Side-chain chemistry at the interface between a nanobody and a bacterial integrase

The target was an integrase from Pseudomonadota, or possibly a single domain of it. The site comprised two helical stretches and their adjoining loops, where aromatic and aliphatic side chains lay among charged ones. All structures and outcomes described here were computed by structure prediction rather than measured, and real binding may differ.

Target sequence: MIRFGPHIRLTRRETERFKLITDLEPVGIRTLADLDAYIAQCKAHYWGVSRDTQFLHWLIDREYQKCRSAA

Starting nanobody sequence: EVQLVESGGGLVQPGRSLTLSCAASGFTVSLYAMGWYRQAPGKQRELVAAIEQEDKWYADSVKGRFTISRDNAKNSIYLQMNSLRPEDTALYYCAKFKGLHGYDDYGNLADYWGQGTQVTVSS

Co-folded model of the target and the binder:
Amino acid sequence: MIRFGPHIRLTRRETERFKLITDLEPVGIRTLADLDAYIAQCKAHYWGVSRDTQFLHWLIDREYQKCRSAA
Amino acid sequence: EVQLVESGGGLVQPGRSLTLSCAASGFTVSLYAMGWYRQAPGKQRELVAAIEQEDKWYADSVKGRFTISRDNAKNSIYLQMNSLRPEDTALYYCAKFKGLHGYDDYGNLADYWGQGTQVTVSS
């Protein structure tokens, strides 16, 4: 992700990855708080305790960490 | 035509090791999330390990004992199972997830399954 002052922007690749994994496009992501809210929205949409759901949440968290590392 | 062929199952004593193999055809394994499921009699099928790109995920019950791997040249994935327990007794399936990363309503990540290979851990 790209950082500028207190603000962020997801790259096109990052946006496409999140959409591919979650089928929920991240829109209006301008701060880390916006990104955290998007992650929470995705996990609330795909709720449950099955192992498939755990793996999906893990994929979402790994993409989030990759975004934080790329900043 | 997508095919997944599991092998390497057997009867082993507790504490021993097995390596399961899954030969894939009709698609390239490195382009998709791939996983190993298991199903014991009378229980639901459950994901135990998955690989996506270079990242590996394990269910808590097998973490530290099982290792998933991929050989792109052989278009295959593997499951190394160490320190086997009677509770690991199940039919083990190789699975291909939908799309590049699996998406569906999180209860249906896999779209193709093999016939399975039986693992029995018993004295």

Residues were numbered sequentially along each chain, without an antibody numbering scheme. In the starting model, the binder's framework met target Arg51 and Asp52. Its second complementarity-determining region (CDR2) covered target Phe55, Trp58 and Leu59 and formed salt bridges with Arg17, Arg62 and Lys66, while CDR3 reached target Leu20, Asp52 and Phe55. Each variant was made from, and compared with, the best design so far, termed the template.

With Trp57Met/Asp104Ser, computed binding went down sharply. In CDR2, Trp57 had rested against target Arg51, Phe55 and Trp58, whereas Asp104 in CDR3 had no stable partner. The variant could not be placed reliably on the target. Exchanging a broad indole ring for a flexible methionine was the likelier cause, although the mutations were not separated.

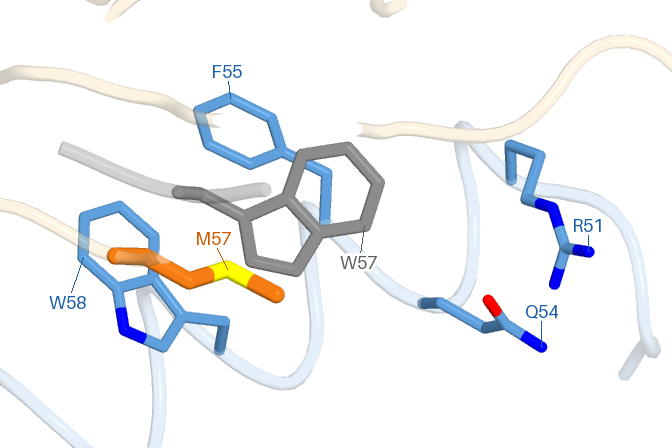
Trp57Met beside target Arg51, Gln54, Phe55 and Trp58, with the old side chain in gray, the new one in orange and target residues in blue. Throughout, dashed lines are the polar contacts of just the one model drawn; the description keeps to bonds found in a majority of the models.

The CDR3 pair His101Tyr/Tyr106Asp improved the modelled interface and became the template. Binder His101 had packed against target Leu20, while the tyrosine only grazed Leu20, Ile21 and Asp23. Neither residue at binder position 106 held a steady contact, so the contacts did not explain the gain.

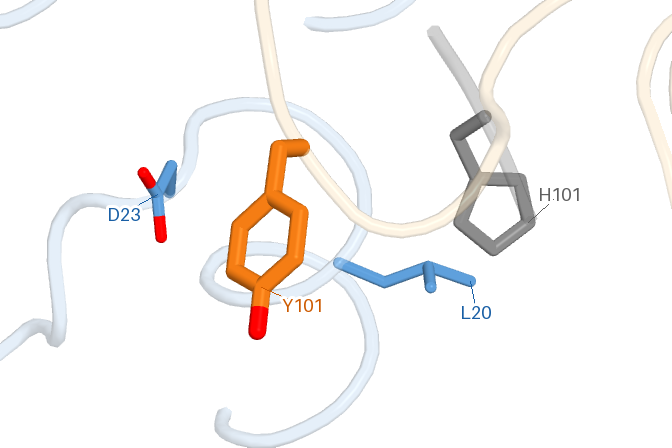
His101Tyr near target Leu20 and Asp23, with the old binder laid onto the new pose.

Computed binding went down with Glu52Phe/Gln53Glu/Leu100Gly/Asp105Ser. In CDR2, Phe52 exchanged a salt bridge to target Arg17 for packing against Leu20 and Ile21, and binder Glu53 took over the bridge. In CDR3, Gly100 and Ser105 made backbone hydrogen bonds to target Leu20 and Trp47, respectively. Binder Tyr103, however, lost its contacts with target Asp52 and Thr53, and binder Asp55 no longer packed against target Arg62, losses that may have outweighed the additions.

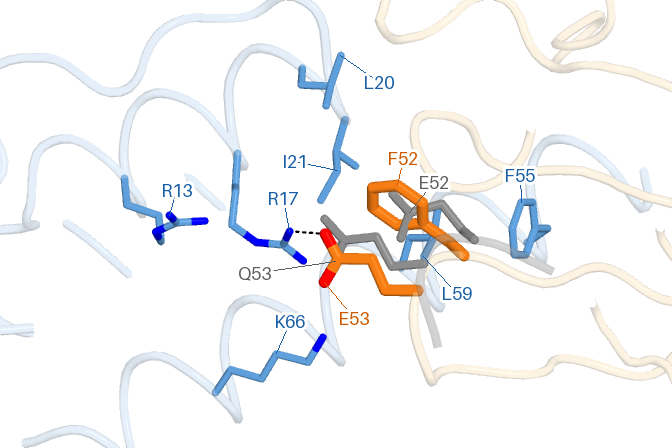
Glu52Phe/Gln53Glu among target residues including Arg17, Leu20, Ile21 and Leu59.

The variant Lys56Trp/Phe97Tyr/Gly99Thr/Gly102Met caused the modelled interface to deteriorate. The larger side chains found little new to hold: binder Tyr97 lay against target Phe55 as the phenylalanine had, and Trp56, Thr99 and Met102 only brushed target Trp58, Leu20 and Asp23, respectively. Although binder Glu52 gained a salt bridge to target Arg62, binder Tyr103 stopped packing against target Asp52 and Thr53. Replacing the glycines may have disturbed the shape of CDR3.

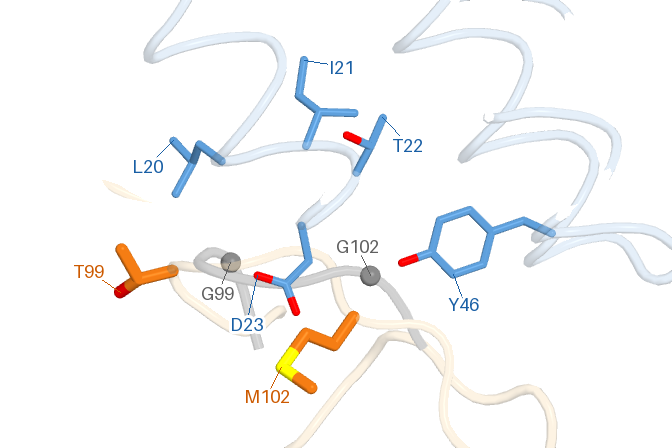
Gly99Thr/Gly102Met with target Leu20, Ile21, Thr22, Asp23 and Tyr46.

With Leu100Gly/Asp104Gly, computed binding went up, and both mutations were carried forward. Binder position 100 gave up most of its contact with target Leu20, and position 104 still had no partner. Because glycine permits backbone angles that other residues resist, the benefit may have come from letting CDR3 settle differently. In this template, binder Tyr101 and Gly102 made backbone hydrogen bonds to target Leu20 and Ile21, and binder Tyr103 lay against target Tyr46, Thr53 and Leu56.

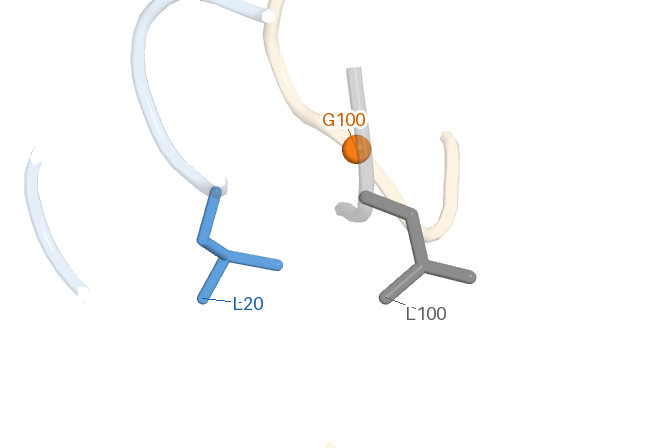
Leu100Gly beside target Leu20.

The modelled interface deteriorated markedly with Asp55Thr/Gly99Ala/Gly102Tyr/Tyr103Asp. Binder Asp55 had formed salt bridges with target Arg62 and Lys66; the neutral threonine hydrogen-bonded to Arg62 but could not pair with either charge. In CDR3, Asp103 lost the tyrosine's contacts, Tyr102 traded the backbone bond to target Ile21 for packing against Tyr46, and Ala99 remained marginal. Lost charge pairing and lost aromatic packing could both have contributed.

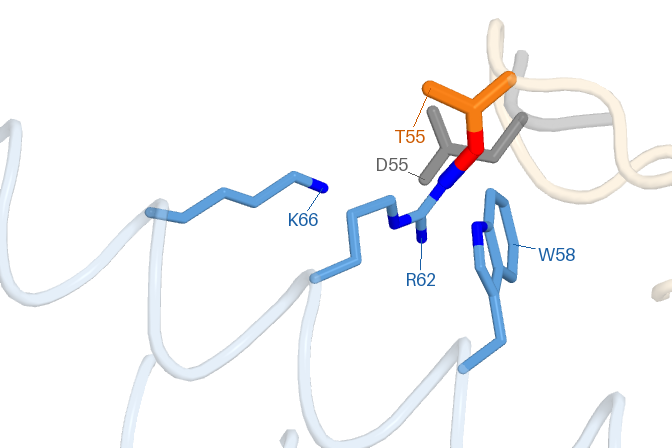
Asp55Thr with target Trp58, Arg62 and Lys66.

In CDR2, Glu52Asp/Lys56Thr brought computed binding down. The shorter binder Asp52 kept the salt bridge to target Arg17 and the contact with Leu59, but sat near the like charge of target Glu63. Binder Thr56, like the lysine, scarcely met target Trp58. Charge repulsion or removal of the lysine might have been responsible.

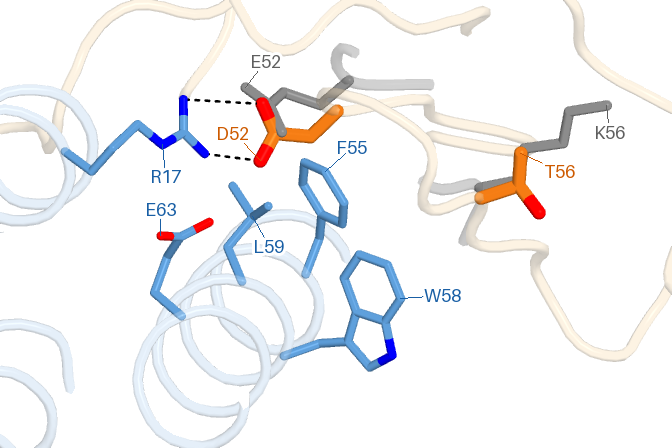
Glu52Asp/Lys56Thr with target Arg17, Trp58, Leu59 and Glu63.

Computed binding went down with Lys56Thr/Tyr103Arg. Binder position 56 stayed peripheral, while Arg103 only skimmed target His45 and Tyr46, giving up the tyrosine's packing and its hydrogen bond to target Thr53. Binder Gly102 also lost its bond to target Ile21. New hydrogen bonds from binder Asp106 to the backbone of target Val49 and Ser50 apparently did not compensate.

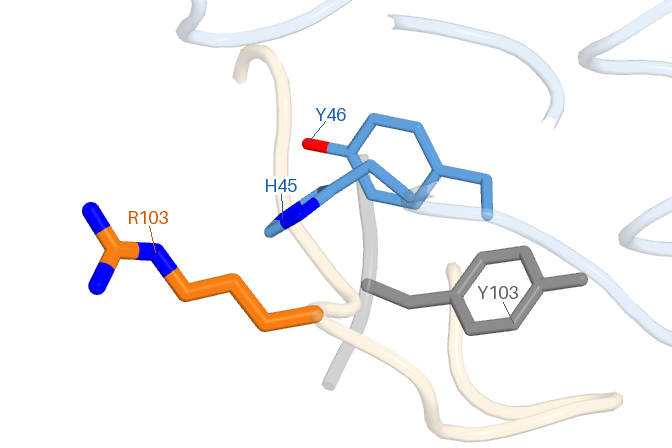
Tyr103Arg near target His45 and Tyr46, with the old binder laid onto the new pose.

Late in CDR3, Leu109Tyr/Ala110Lys made the modelled interface deteriorate greatly. Binder Leu109 had packed against target Asp52 and hydrogen-bonded to it through the backbone. The tyrosine kept the packing but bonded to target Thr53 instead, and binder Lys110 added a salt bridge to target Asp52. Meanwhile binder Tyr103 lost its hold on target Tyr46 and Thr53, suggesting that the new residues displaced useful interactions.

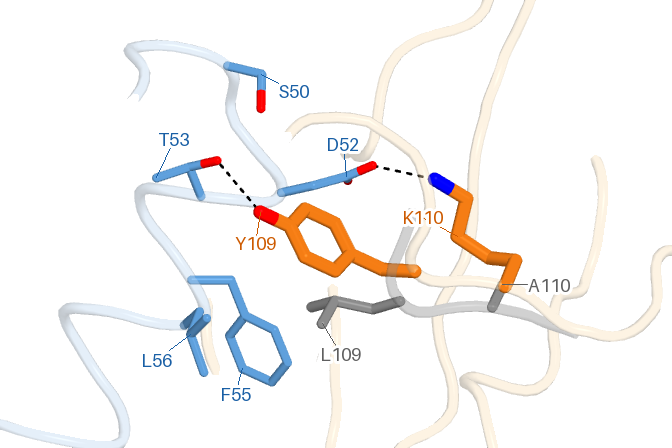
Leu109Tyr/Ala110Lys with target Ser50, Asp52, Thr53, Phe55 and Leu56.

When Gly100Leu/Tyr101His restored two starting residues, computed binding went down. Binder Tyr101 had lain against target Leu20, Ile21 and Leu59. Binder Leu100 now occupied part of that patch, and His101 shifted to target Thr22, Asp23 and Tyr46, while binder Gly102 and Tyr103 lost their hydrogen bonds. This supported the earlier mutations at positions 100 and 101 as a pair, without distinguishing between them.

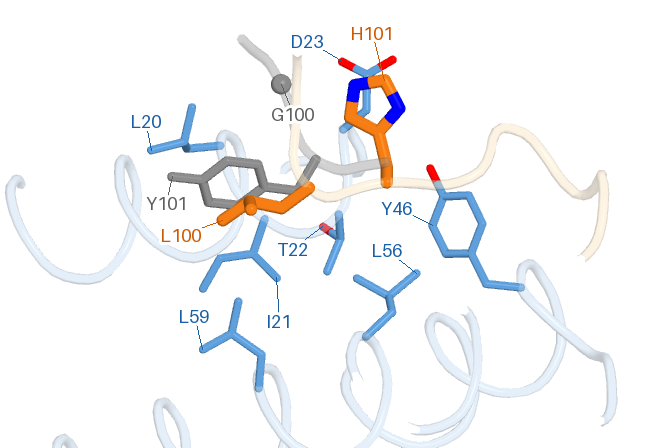
Gly100Leu/Tyr101His among target residues including Leu20, Ile21, Thr22, Tyr46 and Leu59.

The modelled interface improved with Glu52Asp/Phe97Leu/Lys98Arg/Tyr103Arg, which became the template. Binder Asp52 retained the bridge to target Arg17 despite nearby Glu63, and binder Leu97 still packed against target Phe55. Neither arginine had a stable partner. Elsewhere, binder Gln53 gained packing against target Arg17, Gly99 bonded to the backbone of target Thr22, and Tyr101 left target Leu20 and Ile21 for Tyr46 and Thr53.

Binder Tyr101 thus appeared to inherit the role of Tyr103, while Asp106 engaged the target from Gly48 to Ser50 and at Thr53. Glu52Asp and Tyr103Arg had each fared worse alongside Lys56Thr, so either that mutation had been the burden or their effects depended on the surrounding sequence.

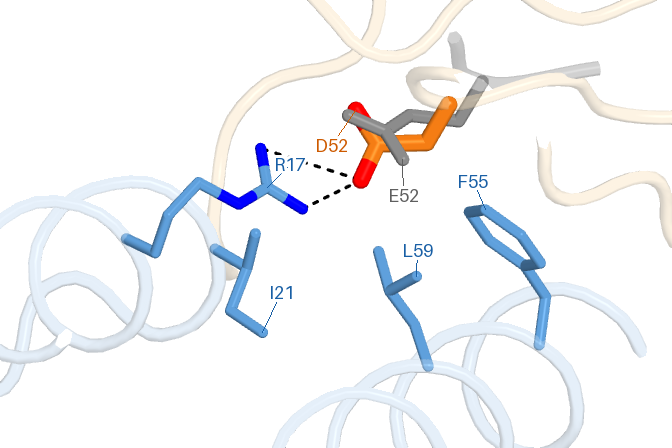
Glu52Asp with target Arg17, Ile21, Phe55 and Leu59.

With Tyr101Arg/Gly107Glu, computed binding went down. Binder Arg101 made a backbone hydrogen bond to target Tyr46 in place of the ring packing there and the bond to Thr53. Binder Glu107 lost the glycine's backbone bond to target Ser50 and made only glancing contact. Packing against target Phe55, Arg51 and Arg17 also diminished elsewhere, suggesting a disturbance that spread beyond CDR3.

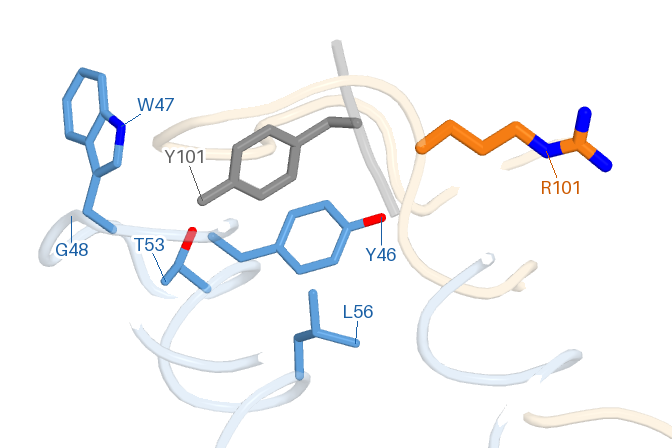
Tyr101Arg with target Tyr46, Trp47, Gly48, Thr53 and Leu56.

The pair Gln53Ser/Asp106Tyr sent computed binding steeply down. Binder Gln53 had packed against target Arg17 and hydrogen-bonded to Lys66, and the shorter serine reached neither. Binder Asp106 had bonded to the backbone of target Val49 and Ser50 and to the side chains of Ser50 and Thr53, whereas the tyrosine lay against Tyr46 and Leu56. A compact carboxylate suits a cluster of backbone amides and hydroxyls, and ring packing was probably a poor substitute.

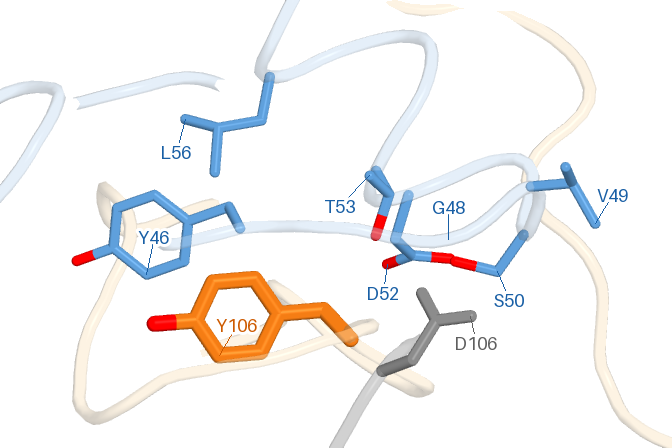
Asp106Tyr among target residues including Tyr46, Val49, Ser50, Thr53 and Leu56.

For Asp55Tyr/Leu97Arg/Gly99Asp/Gly107Pro, the modelled interface deteriorated severely, and no reliable arrangement of the complex emerged. The mutations removed the acid paired with target Arg62 and Lys66, put a charge where leucine had met target Phe55, and replaced glycines whose backbones bonded to target Thr22 and Ser50. Any of these could have been damaging.

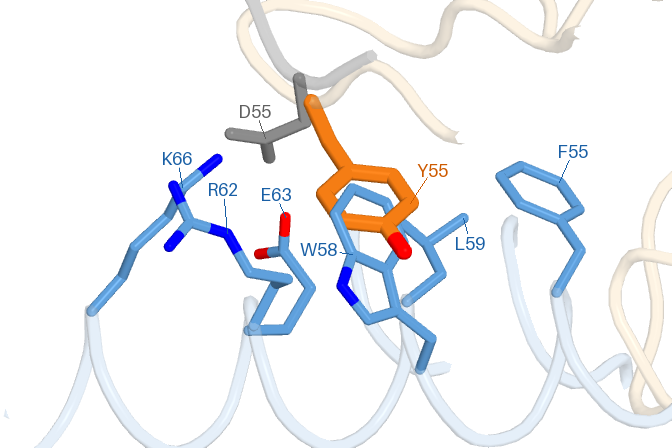
Asp55Tyr near target Trp58, Arg62, Glu63 and Lys66, with the variant laid onto the earlier design's pose.

Computed binding went far down with Trp57Tyr/Ala110Lys. Binder Tyr57 still met target Phe55 and Trp58 but no longer reached Arg51, which also lost its contacts with binder Leu47. Binder Lys110 again formed a salt bridge with target Asp52, which the alanine had hardly touched. The smaller ring may have been unable to span the site, although Ala110Lys had now accompanied two large declines and could have shared the blame.

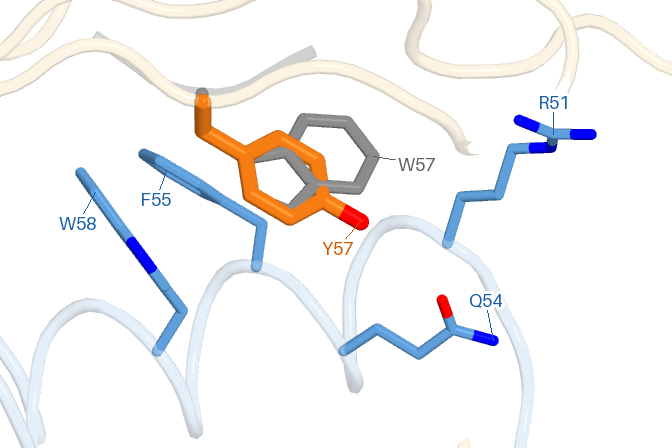
Trp57Tyr with target Arg51, Gln54, Phe55 and Trp58.

With Asp52Phe/Lys56Thr, the modelled interface deteriorated. Binder Phe52 packed against target Leu20, Ile21 and Leu59 but forfeited the bridge to Arg17, while binder Thr56 stayed at the edge of target Trp58. Binder Gln53 lost target Arg17 and Lys66, and Gly99 its bond to target Thr22. Added hydrophobic contact seemed not to repay these largely polar losses.

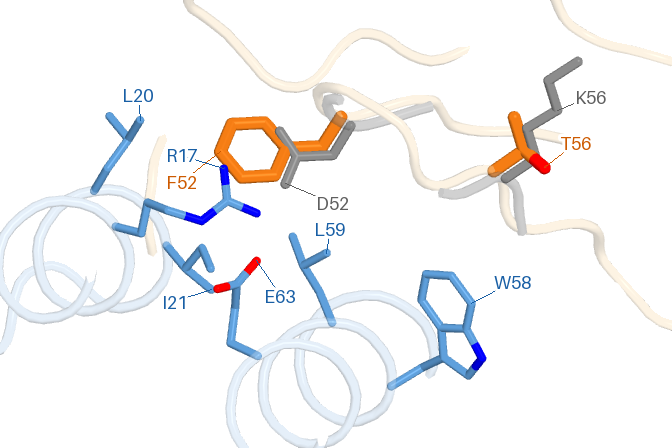
Asp52Phe/Lys56Thr with target Arg17, Leu20, Ile21, Trp58 and Leu59.

The best design overall was therefore Glu52Asp/Phe97Leu/Lys98Arg/Leu100Gly/His101Tyr/Tyr103Arg/Asp104Gly/Tyr106Asp. Its computed binding was far above that of the starting nanobody, and its interface was predicted with moderate confidence.

Final sequence: EVQLVESGGGLVQPGRSLTLSCAASGFTVSLYAMGWYRQAPGKQRELVAAIDQEDKWYADSVKGRFTISRDNAKNSIYLQMNSLRPEDTALYYCAKLRGGYGRGDDGNLADYWGQGTQVTVSS

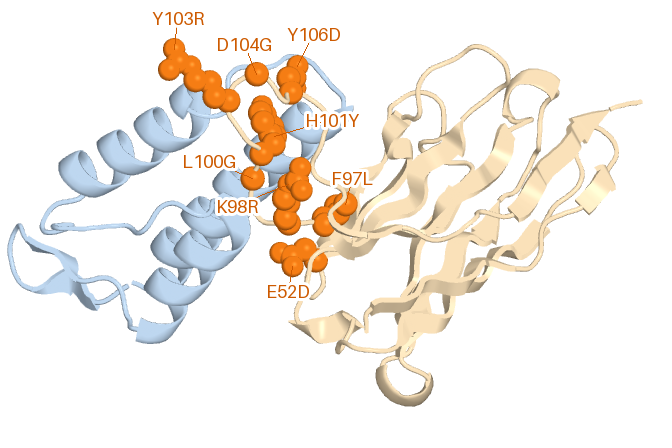
The whole final complex, with the target in pale blue, the binder in pale orange and side chains that differ from the start as orange spheres.

Taken together, the predictions favored a binder with tryptophan at position 57, spanning target Arg51, Phe55 and Trp58, and a hydrophobic residue at 97 against target Phe55. Around these they favored acids at binder positions 52 and 55 and glutamine at 53, facing target Arg17, Arg62 and Lys66. Framework Tyr37, Glu46, Leu47 and Ser61 held target Arg51 and Asp52 but were never varied. In CDR3, the preferred combination was Tyr101 against target Tyr46 and Thr53, Asp106 at the target loop around Ser50, Leu109 against target Asp52, and glycines at 99, 100, 104 and 107.

The predictions disfavored variants that shrank binder Trp57, removed the CDR2 acids, replaced Lys56, put lysine at 110 or substituted larger residues for the CDR3 glycines. Since every variant combined mutations, these preferences remained inferences for any single position. In the models, a new salt bridge or hydrophobic contact often failed to help when established contacts were lost with it.